Interviewer: The target is the proteinase inhibitor I42 chagasin domain-containing protein from Candidatus Viridilinea mediisalina.

Target sequence: MCLFVTIGLCIRAVNATSTGELMLTQVDNGHHVVLRGQQTLVVQLEAQPATGFIWELVALDATLVRTFGPAEFHAAPKLGASSIQTLRFQAIAAGETILRLHYGRSPQRYV

Starting nanobody, numbered sequentially: QVQLQESGGGLVQPGGSLRLSCAASGRIGSIYFTSWFRQAPGKEREFVAVASWDRSYIFYADSVQGRFTVSRDDAKNTVYLQMNSLKPEDTAVYYCAILDIDEAYRPKDYWGQGTQVTVSA

This is the structural model for those sequences.
């Protein structure tokens, strides 16, 4: 189990429209984020899918903010099994929610 | 729900080759990883290889790098492990696994039953 087991964001979804992407990483953990309509929140986090360690969404008010597109993994094919996991979100109604992600793997891969 | 079945194991002499197959049935999500693990008698299960669905991420354990290659046939929904230059220390039960990630970013982990590979003179 990695020391970075949880990331949380406070999202304030607003009705004002904007386009483009808000790019966040692990350093933004615990931050407050304003997410406008049509904007995509993009969270990029290091993962190790070779050993089964990936980020899972564990808390989000889906009536306010939804996942947007499939997860993506892009390897830096250097030392180790690291890749960058990209998760995308979009506001669908105004309000506030916590976004919580958990870094872990299934019990079957623990050896 | 996904079911996996490995095949292609057997007895081979050192320096020989085998190709393992992992046939998948059932519905797989849009993003997943296929992995191979192995377990020798009296040892812990160990990682062998992984490939992402789009092949942008492929990684091998040091012990098999340069000798083993993963590949995939999408039409047959089958993943392969080509094992060349086999050594006695490659003797193990080989398992394929799929880590599937759904559109809500929830992982699902599927494993096959294993196929025996024995490398012996």
């Amino acid at each position: 189990m990695c020391l970075f087991v949880t990331i949380g964001l406070c999202i304030r979804a607003v009705n004002a429209t904007s386009t483009g992407e808000l790019m966040l990483t692990q350093v933004d953990n615990g931050h407050h984020v304003v997410l406008r309509g049509q904007q995509t929140l993009v969270v990029q986090l290091e993962a190790q899918p070779a050993t089964g360690f990936i980020w899972e969404l564990v808390a989000l008010d889906a009536t306010l903010v939804r996942t947007f597109g499939p997860a993506e993994f892009h390897a830096a094919p250097k030392l180790g099994a690291s890749s960058i996991q990209t998760l995308r979100f979009q506001a669908i109604a105004a309000g506030e929610t916590i976004l919580r992600l958990h870094y872990g793997r299934s019990p079957q891969r623990y050896v | 729900q996904v079911q996996l079945q490995e095949s292609g194991g057997g007895l081979v002499q050192p320096g020989g080759s085998l190709r393992l197959s992992c046939a998948a049935s059932g519905r797989i999500g849009s993003i997943y990883f296929t992995s191979w693990f192995r377990q020798a008698p009296g040892k812990e299960r160990e990682f062998v290889a992984v490939a992402s669905w789009d092949r942008s991420y492929i990684f091998y354990a040091d012990s098999v790098q340069g000798r083993f290659t993963v590949s995939r046939d999408d039409a047959k929904n089958t993943v392969y492990l080509q094992m060349n230059s086999l050594k006695p220390e490659d003797t193990a039960v080989y398992y394929c696994a799929i880590l599937d990630i759904d559109e809500a970013y929830r992982p699902k982990d599927y494993w096959g039953q294993g196929t025996q590979v024995t490398v012996s003179a």

Designer: The structures and binding outcomes are all computational estimates, and none has been measured.

Interviewer: The first round changes the binder's F to L at position 33 and D to H at position 109. Tighter or looser binding?

Designer: Much looser, by prediction, so the starting design remains our baseline. Its F33, in the CDR1 loop, rests against target P49 and F73. Its D109, in CDR3, hydrogen-bonds to target S106 and forms a salt bridge with target R109. Histidine lacks that negative charge, a plausible cost, though the two mutations cannot be separated.

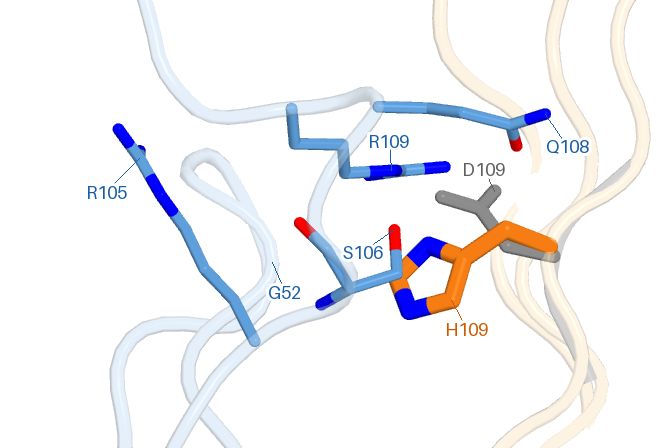
D to H at position 109 is overlaid on the earlier pose near target S106 and R109, with the old side chain gray, the new orange and target residues blue. The close-ups each come from a single predicted structure, whose polar contacts are dashed; the text follows the consensus of the predictions, so the two can differ.

Interviewer: Assume F to Y at position 33 and V to Y at position 50. Is binding predicted to drop?

Designer: Yes, sharply, and the variant cannot be placed reliably on the target. Binder V50, in CDR2, touches target A50, where a tyrosine may be too bulky. The added hydroxyl at position 33 may also suit the target's nonpolar P49 and F73 poorly.

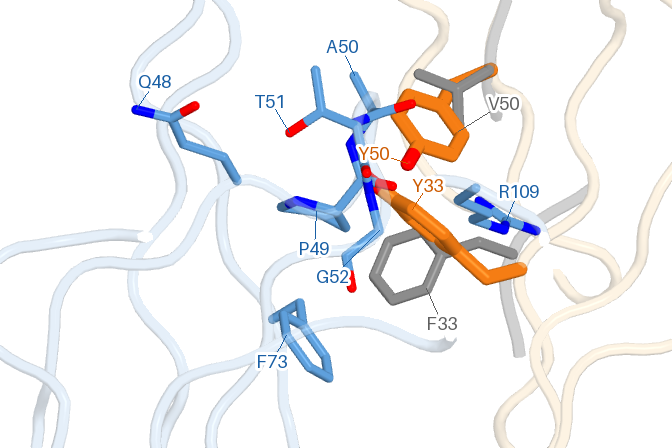
F to Y at position 33 and V to Y at position 50 are overlaid near target P49, A50 and F73.

Interviewer: Briefly, what is the expected effect of L to E at position 99 and D to W at position 109?

Designer: They are expected to diminish binding greatly. No dependable complex emerges, but glutamate would put a charge where the binder's CDR3 leucine meets hydrophobic target I54, and tryptophan cannot keep the salt bridge to target R109.

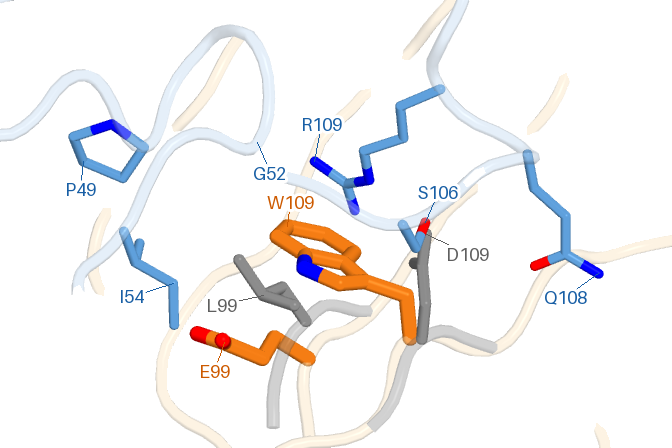
L to E at position 99 and D to W at position 109 are overlaid near target I54 and R109.

Interviewer: Do F to V at position 33 and Y to G at position 105 leave binding better or worse than the baseline?

Designer: Far worse in the prediction, with the pose unresolved. Binder Y105, in CDR3, nestles among target T67, P70, A71, L87 and F89 and hydrogen-bonds to the target backbone at G69 and R88. Glycine removes that whole side chain, probably a serious loss, though valine may contribute too.

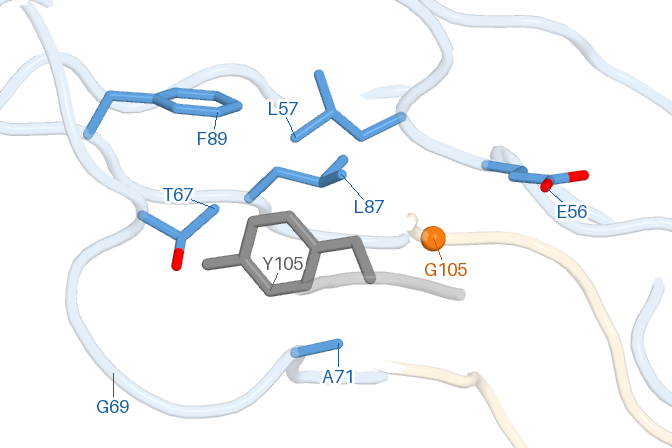
Y to G at position 105 is overlaid near target T67, L87 and F89.

Interviewer: True or false: R to G at position 55 with P to A at position 107 would favor binding.

Designer: True, binding is predicted to improve, and both mutations enter the baseline. Binder position 55, in CDR2, has no stable target contact either way. In CDR3, alanine keeps proline's contacts with target I54 and E56 and adds a backbone hydrogen bond to E56. Unlike proline, alanine has a backbone NH to donate, which may help, but neither mutation is isolated.

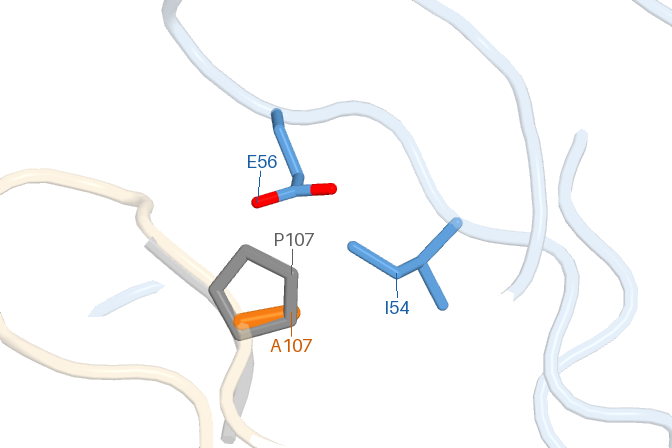
P to A at position 107 is shown beside target I54 and E56.

Interviewer: Tighter or looser after A to R at position 107 and D to L at position 109?

Designer: Predicted to be far looser, with no trustworthy placement. Arginine might seem a good partner for target E56, but it could crowd a spot that holds a small residue. Leucine, meanwhile, gives up the charge pairing with target R109.

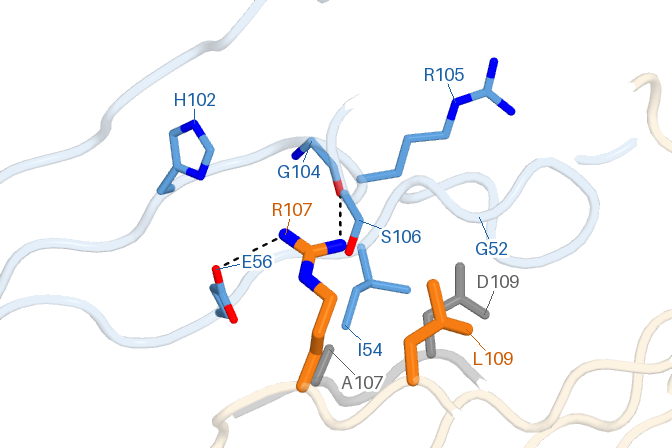
A to R at position 107 and D to L at position 109 appear near target I54, E56 and S106.

Interviewer: Suppose L to Q at position 99 and Y to L at position 105. Does predicted binding fall?

Designer: Yes, steeply. The new contacts are uncertain, but polar glutamine replaces a leucine lying against target G52 and I54. At binder position 105, leucine stays hydrophobic yet lacks tyrosine's flat ring and hydrogen-bonding hydroxyl. Either loss could matter.

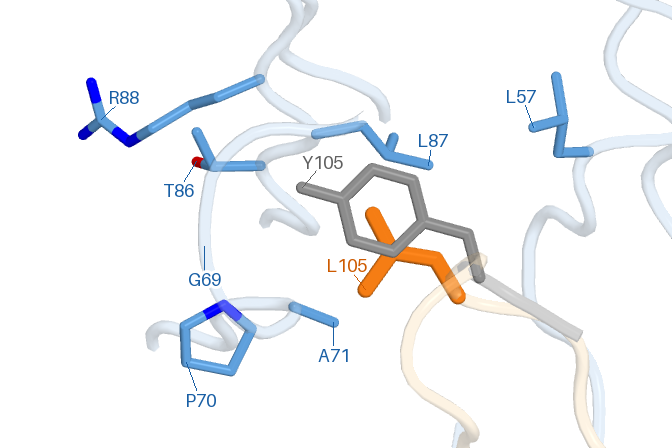
Y to L at position 105 is overlaid near target G69, P70 and R88.

Interviewer: What should I expect from F to Q at position 33 and L to V at position 99?

Designer: Much weaker predicted binding, without a settled pose. Glutamine is probably a poor match for the rings of target P49 and F73. Valine remains nonpolar but is shorter than leucine and may not reach target G52 and I54.

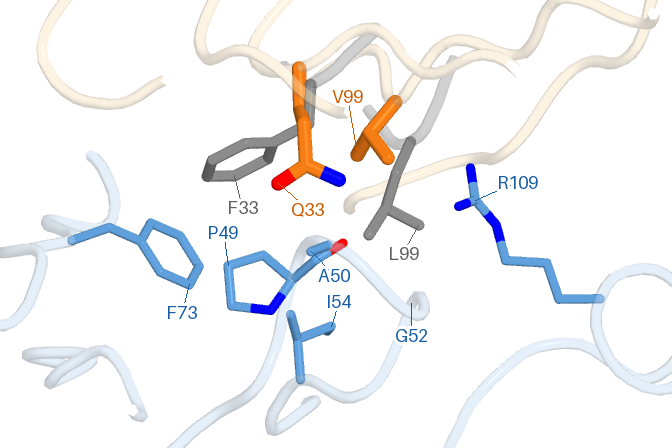
F to Q at position 33 and L to V at position 99 are overlaid near target P49, I54 and F73.

Interviewer: Better or worse than the baseline with F to L at position 33 and Y to Q at position 105?

Designer: Far worse, as modelled, and the binding geometry is unclear. Leucine at least keeps position 33 hydrophobic. Glutamine can form hydrogen bonds but probably cannot replace an aromatic ring against target L87 and F89. This round alone cannot divide the blame.

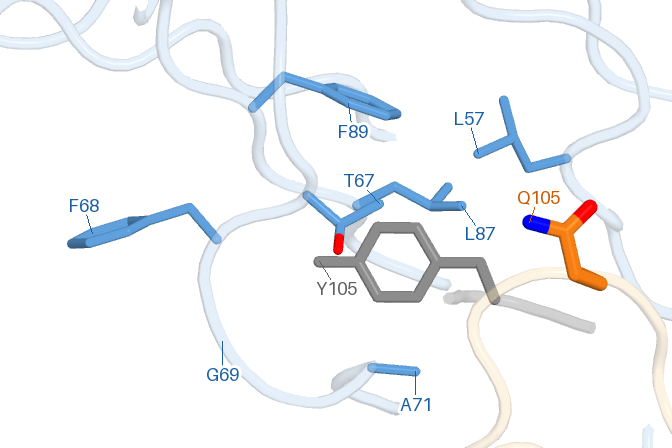
Y to Q at position 105 is overlaid near target G69, L87 and F89.

Interviewer: True or false: L to Q at position 99 with R to I at position 106 would favor binding.

Designer: False; they are predicted to disfavor it strongly. Glutamine again brings polarity toward target I54, and isoleucine's side chain cannot replace the hydrogen bond from binder R106, in CDR3, to the backbone of target L57. Without a credible pose, both explanations are inferences.

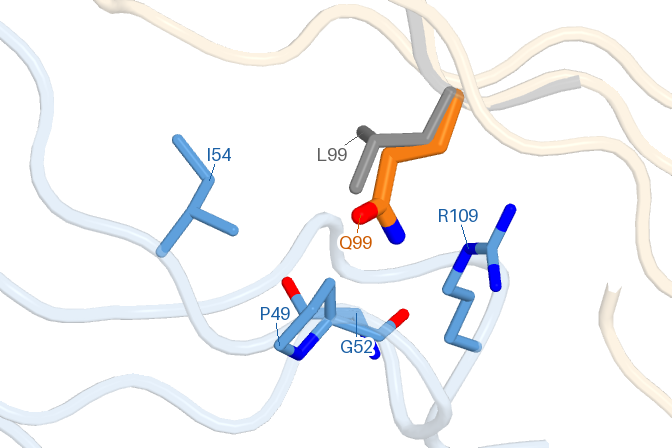
L to Q at position 99 is overlaid near target G52 and I54.

Interviewer: Tighter or looser after Y to K at position 57 and R to V at position 106?

Designer: Much looser, computationally, with no firm placement. In the baseline, CDR2's Y57 touches target P49 and A75 and hydrogen-bonds to the backbone of target A50. Flexible, charged lysine may cover that surface poorly, while valine's side chain offers target L57 no hydrogen bond.

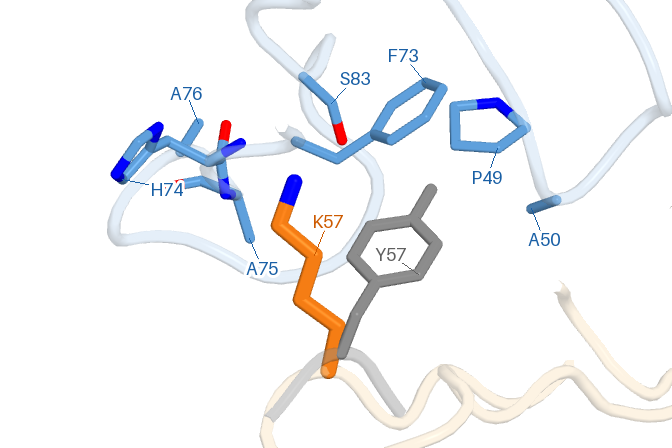
Y to K at position 57 is overlaid near target P49, A50 and A75.

Interviewer: Assume F to V at position 33 and R to K at position 106. Is binding predicted to drop?

Designer: Yes, by a lot. Valine still meets target P49 but no longer reaches F73. Lysine keeps the charge, yet only grazes target E56, L57 and V58, losing the hydrogen bond. Elsewhere, binder I31 gains contact with target A71 and E72, while binder Y105 loses target P70. Reach may matter at both mutated positions.

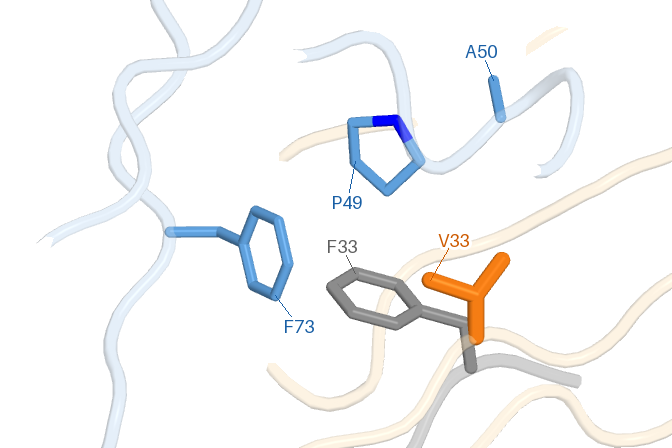
F to V at position 33 is shown with target P49, A50 and F73.

Interviewer: In short, what is the expected effect of I to S at position 31 and F to L at position 33?

Designer: They are expected to enhance binding, and both join the baseline. In CDR1, serine keeps isoleucine's contact with target P70, gives up target F73 and adds a hydrogen bond to the backbone of target A71. Leucine retains both target P49 and F73. Binder S56 also gains a backbone-to-backbone hydrogen bond with target A75, and binder Y57 picks up target F73 and H74.

Neither mutation earns sole credit. Still, leucine is tolerated here, which suggests that its earlier partners, at positions 109 and 105, drove those losses.

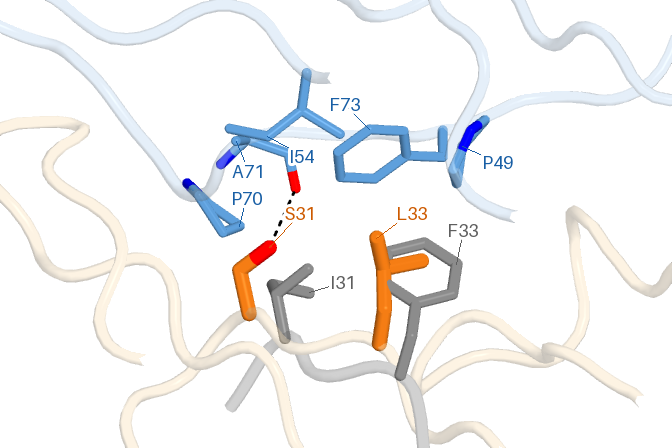
I to S at position 31 and F to L at position 33 appear with target P49, P70, A71 and F73.

Interviewer: Tell me whether S to M at position 52 and Y to L at position 57 leave binding better or worse.

Designer: Far worse, by prediction. In CDR2, methionine settles against target F73, which serine only brushed. But the tyrosine spanned target P49, F73, H74, A75, A81 and S83 and hydrogen-bonded to A81's backbone, whereas leucine keeps only A75. Binder S56 loses its backbone bond too. Those losses appear to outweigh the gain.

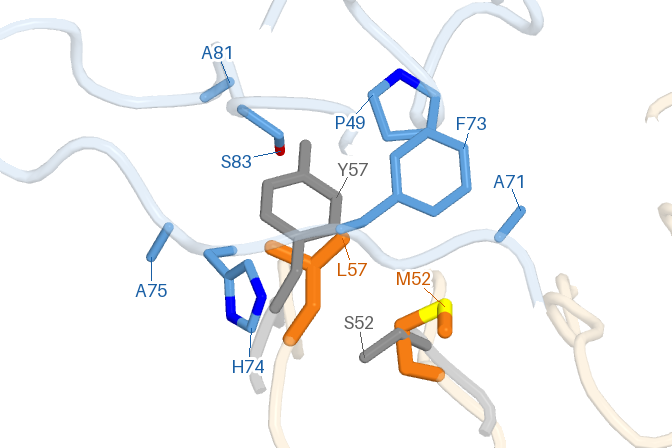
S to M at position 52 and Y to L at position 57 appear with target F73, A75 and A81.

Interviewer: True or false: Y to R at position 105 with A to V at position 107 would favor binding.

Designer: False; predicted binding is much weaker, and the pose is uncertain. Arginine would bring a charge into tyrosine's largely nonpolar site by target L87 and F89, and branched valine might disturb the close approach to target E56.

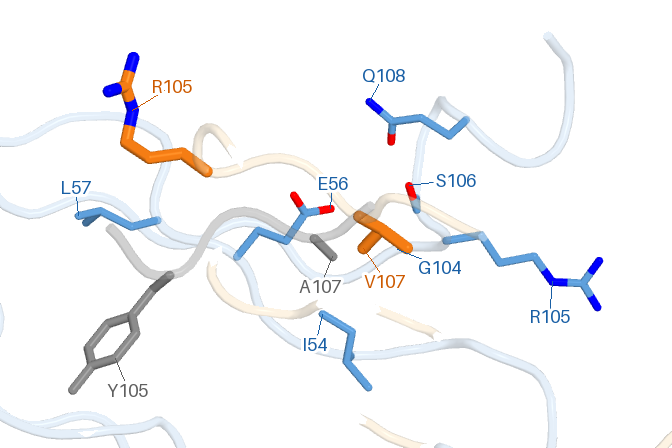
Y to R at position 105 and A to V at position 107 are overlaid near target I54, E56 and L57.

Interviewer: Tighter or looser after I to M at position 101 and R to M at position 106?

Designer: Far looser in the model, with no reliable view of the new contacts. The baseline's I101, in CDR3, sits against target A71 and F73, where flexible methionine may fit less snugly. Its R106 now has a salt bridge to target E56 as well as the hydrogen bond to target L57, and methionine's side chain supplies neither.

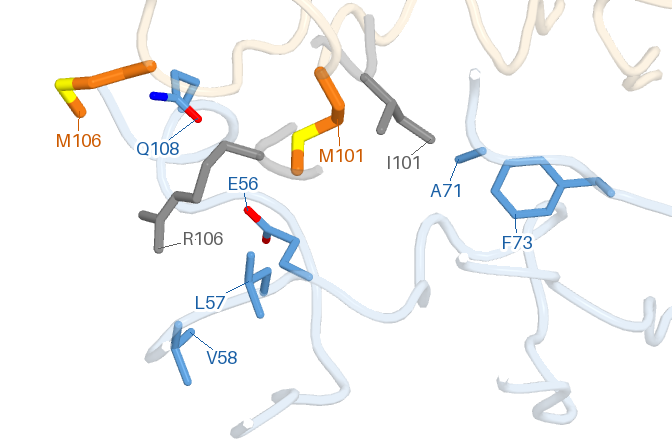
I to M at position 101 and R to M at position 106 are overlaid near target E56, L57, A71 and F73.

Interviewer: Suppose G to S at position 29 and A to P at position 107. Does predicted binding drop?

Designer: No, it is predicted to stay about level, so the baseline stands. Binder position 29, in CDR1, makes no lasting contact before or after. Proline loses the backbone hydrogen bond to target E56 but still touches it and adds target I54. Binder F59 and I101 gain contacts with target A50 and I54, respectively. These may compensate, so alanine's hydrogen bond does not look essential.

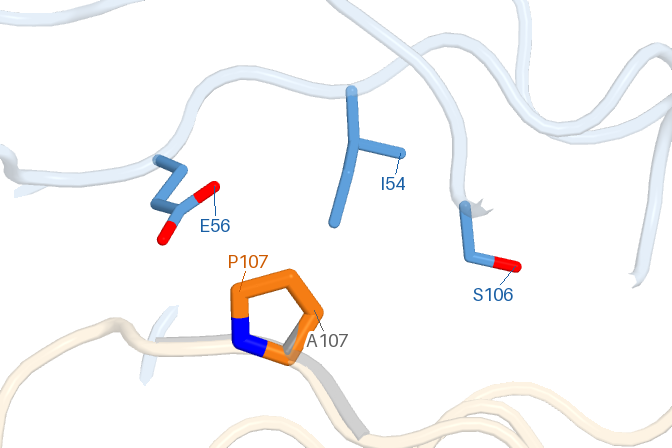
A to P at position 107 is shown with target I54, E56 and S106.

Interviewer: What is the expected effect of S to M at position 56 and Y to L at position 105?

Designer: Binding is expected to diminish greatly, with no convincing pose. Binder S56, in CDR2, bonds to target A75 through its backbone, which methionine could in principle preserve. Losing tyrosine's ring and its hydrogen bonds to the target backbone at F68, G69 and R88 seems the likelier cause.

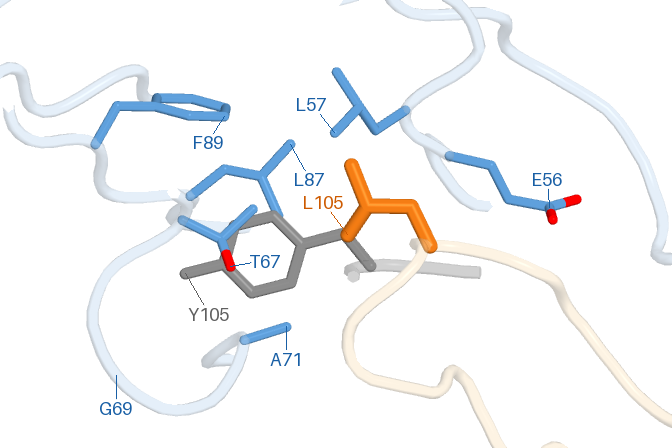
Y to L at position 105 is overlaid near target T67, G69, L87 and F89.

Interviewer: Which design comes out best overall?

Designer: The one carrying I to S at position 31, F to L at position 33, R to G at position 55 and P to A at position 107. It is predicted to bind far better than the start, with a confidently modelled interface.

Its sequence: QVQLQESGGGLVQPGGSLRLSCAASGRIGSSYLTSWFRQAPGKEREFVAVASWDGSYIFYADSVQGRFTVSRDDAKNTVYLQMNSLKPEDTAVYYCAILDIDEAYRAKDYWGQGTQVTVSA

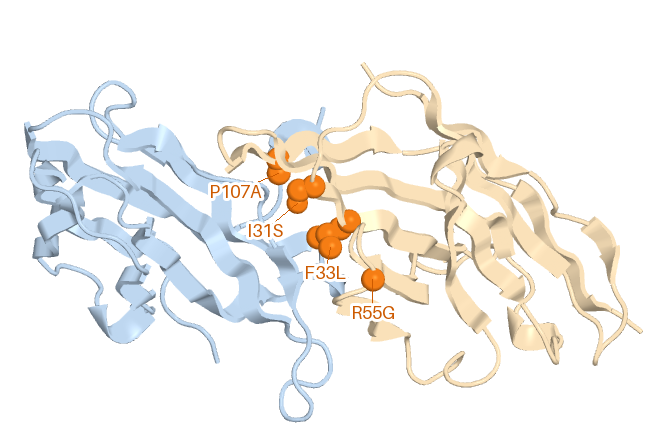
The whole final complex shows the target in pale blue and the binder in pale orange, with side chains that differ from the start as orange spheres.

Interviewer: What does this target want from a binder?

Designer: The mutations all come in pairs, so single-position preferences are inferred. The predictions favor tyrosines at binder positions 105 and 57, each combining broad packing with hydrogen bonding to the target backbone. They favor hydrophobic side chains of sufficient reach over target P49, I54 and F73: leucine or phenylalanine at binder position 33, leucine at 99 and isoleucine at 101.

They also favor matched charges, with binder R106 facing target E56 and binder D109 facing target R109. Serine at position 31 works alongside leucine at 33, and compact alanine or proline suits 107. The changes to avoid, by these predictions, are replacing either tyrosine, breaking the charge pairs, putting polar or shorter side chains such as glutamine or valine at 33 or 99, and adding bulk at 50 or 107.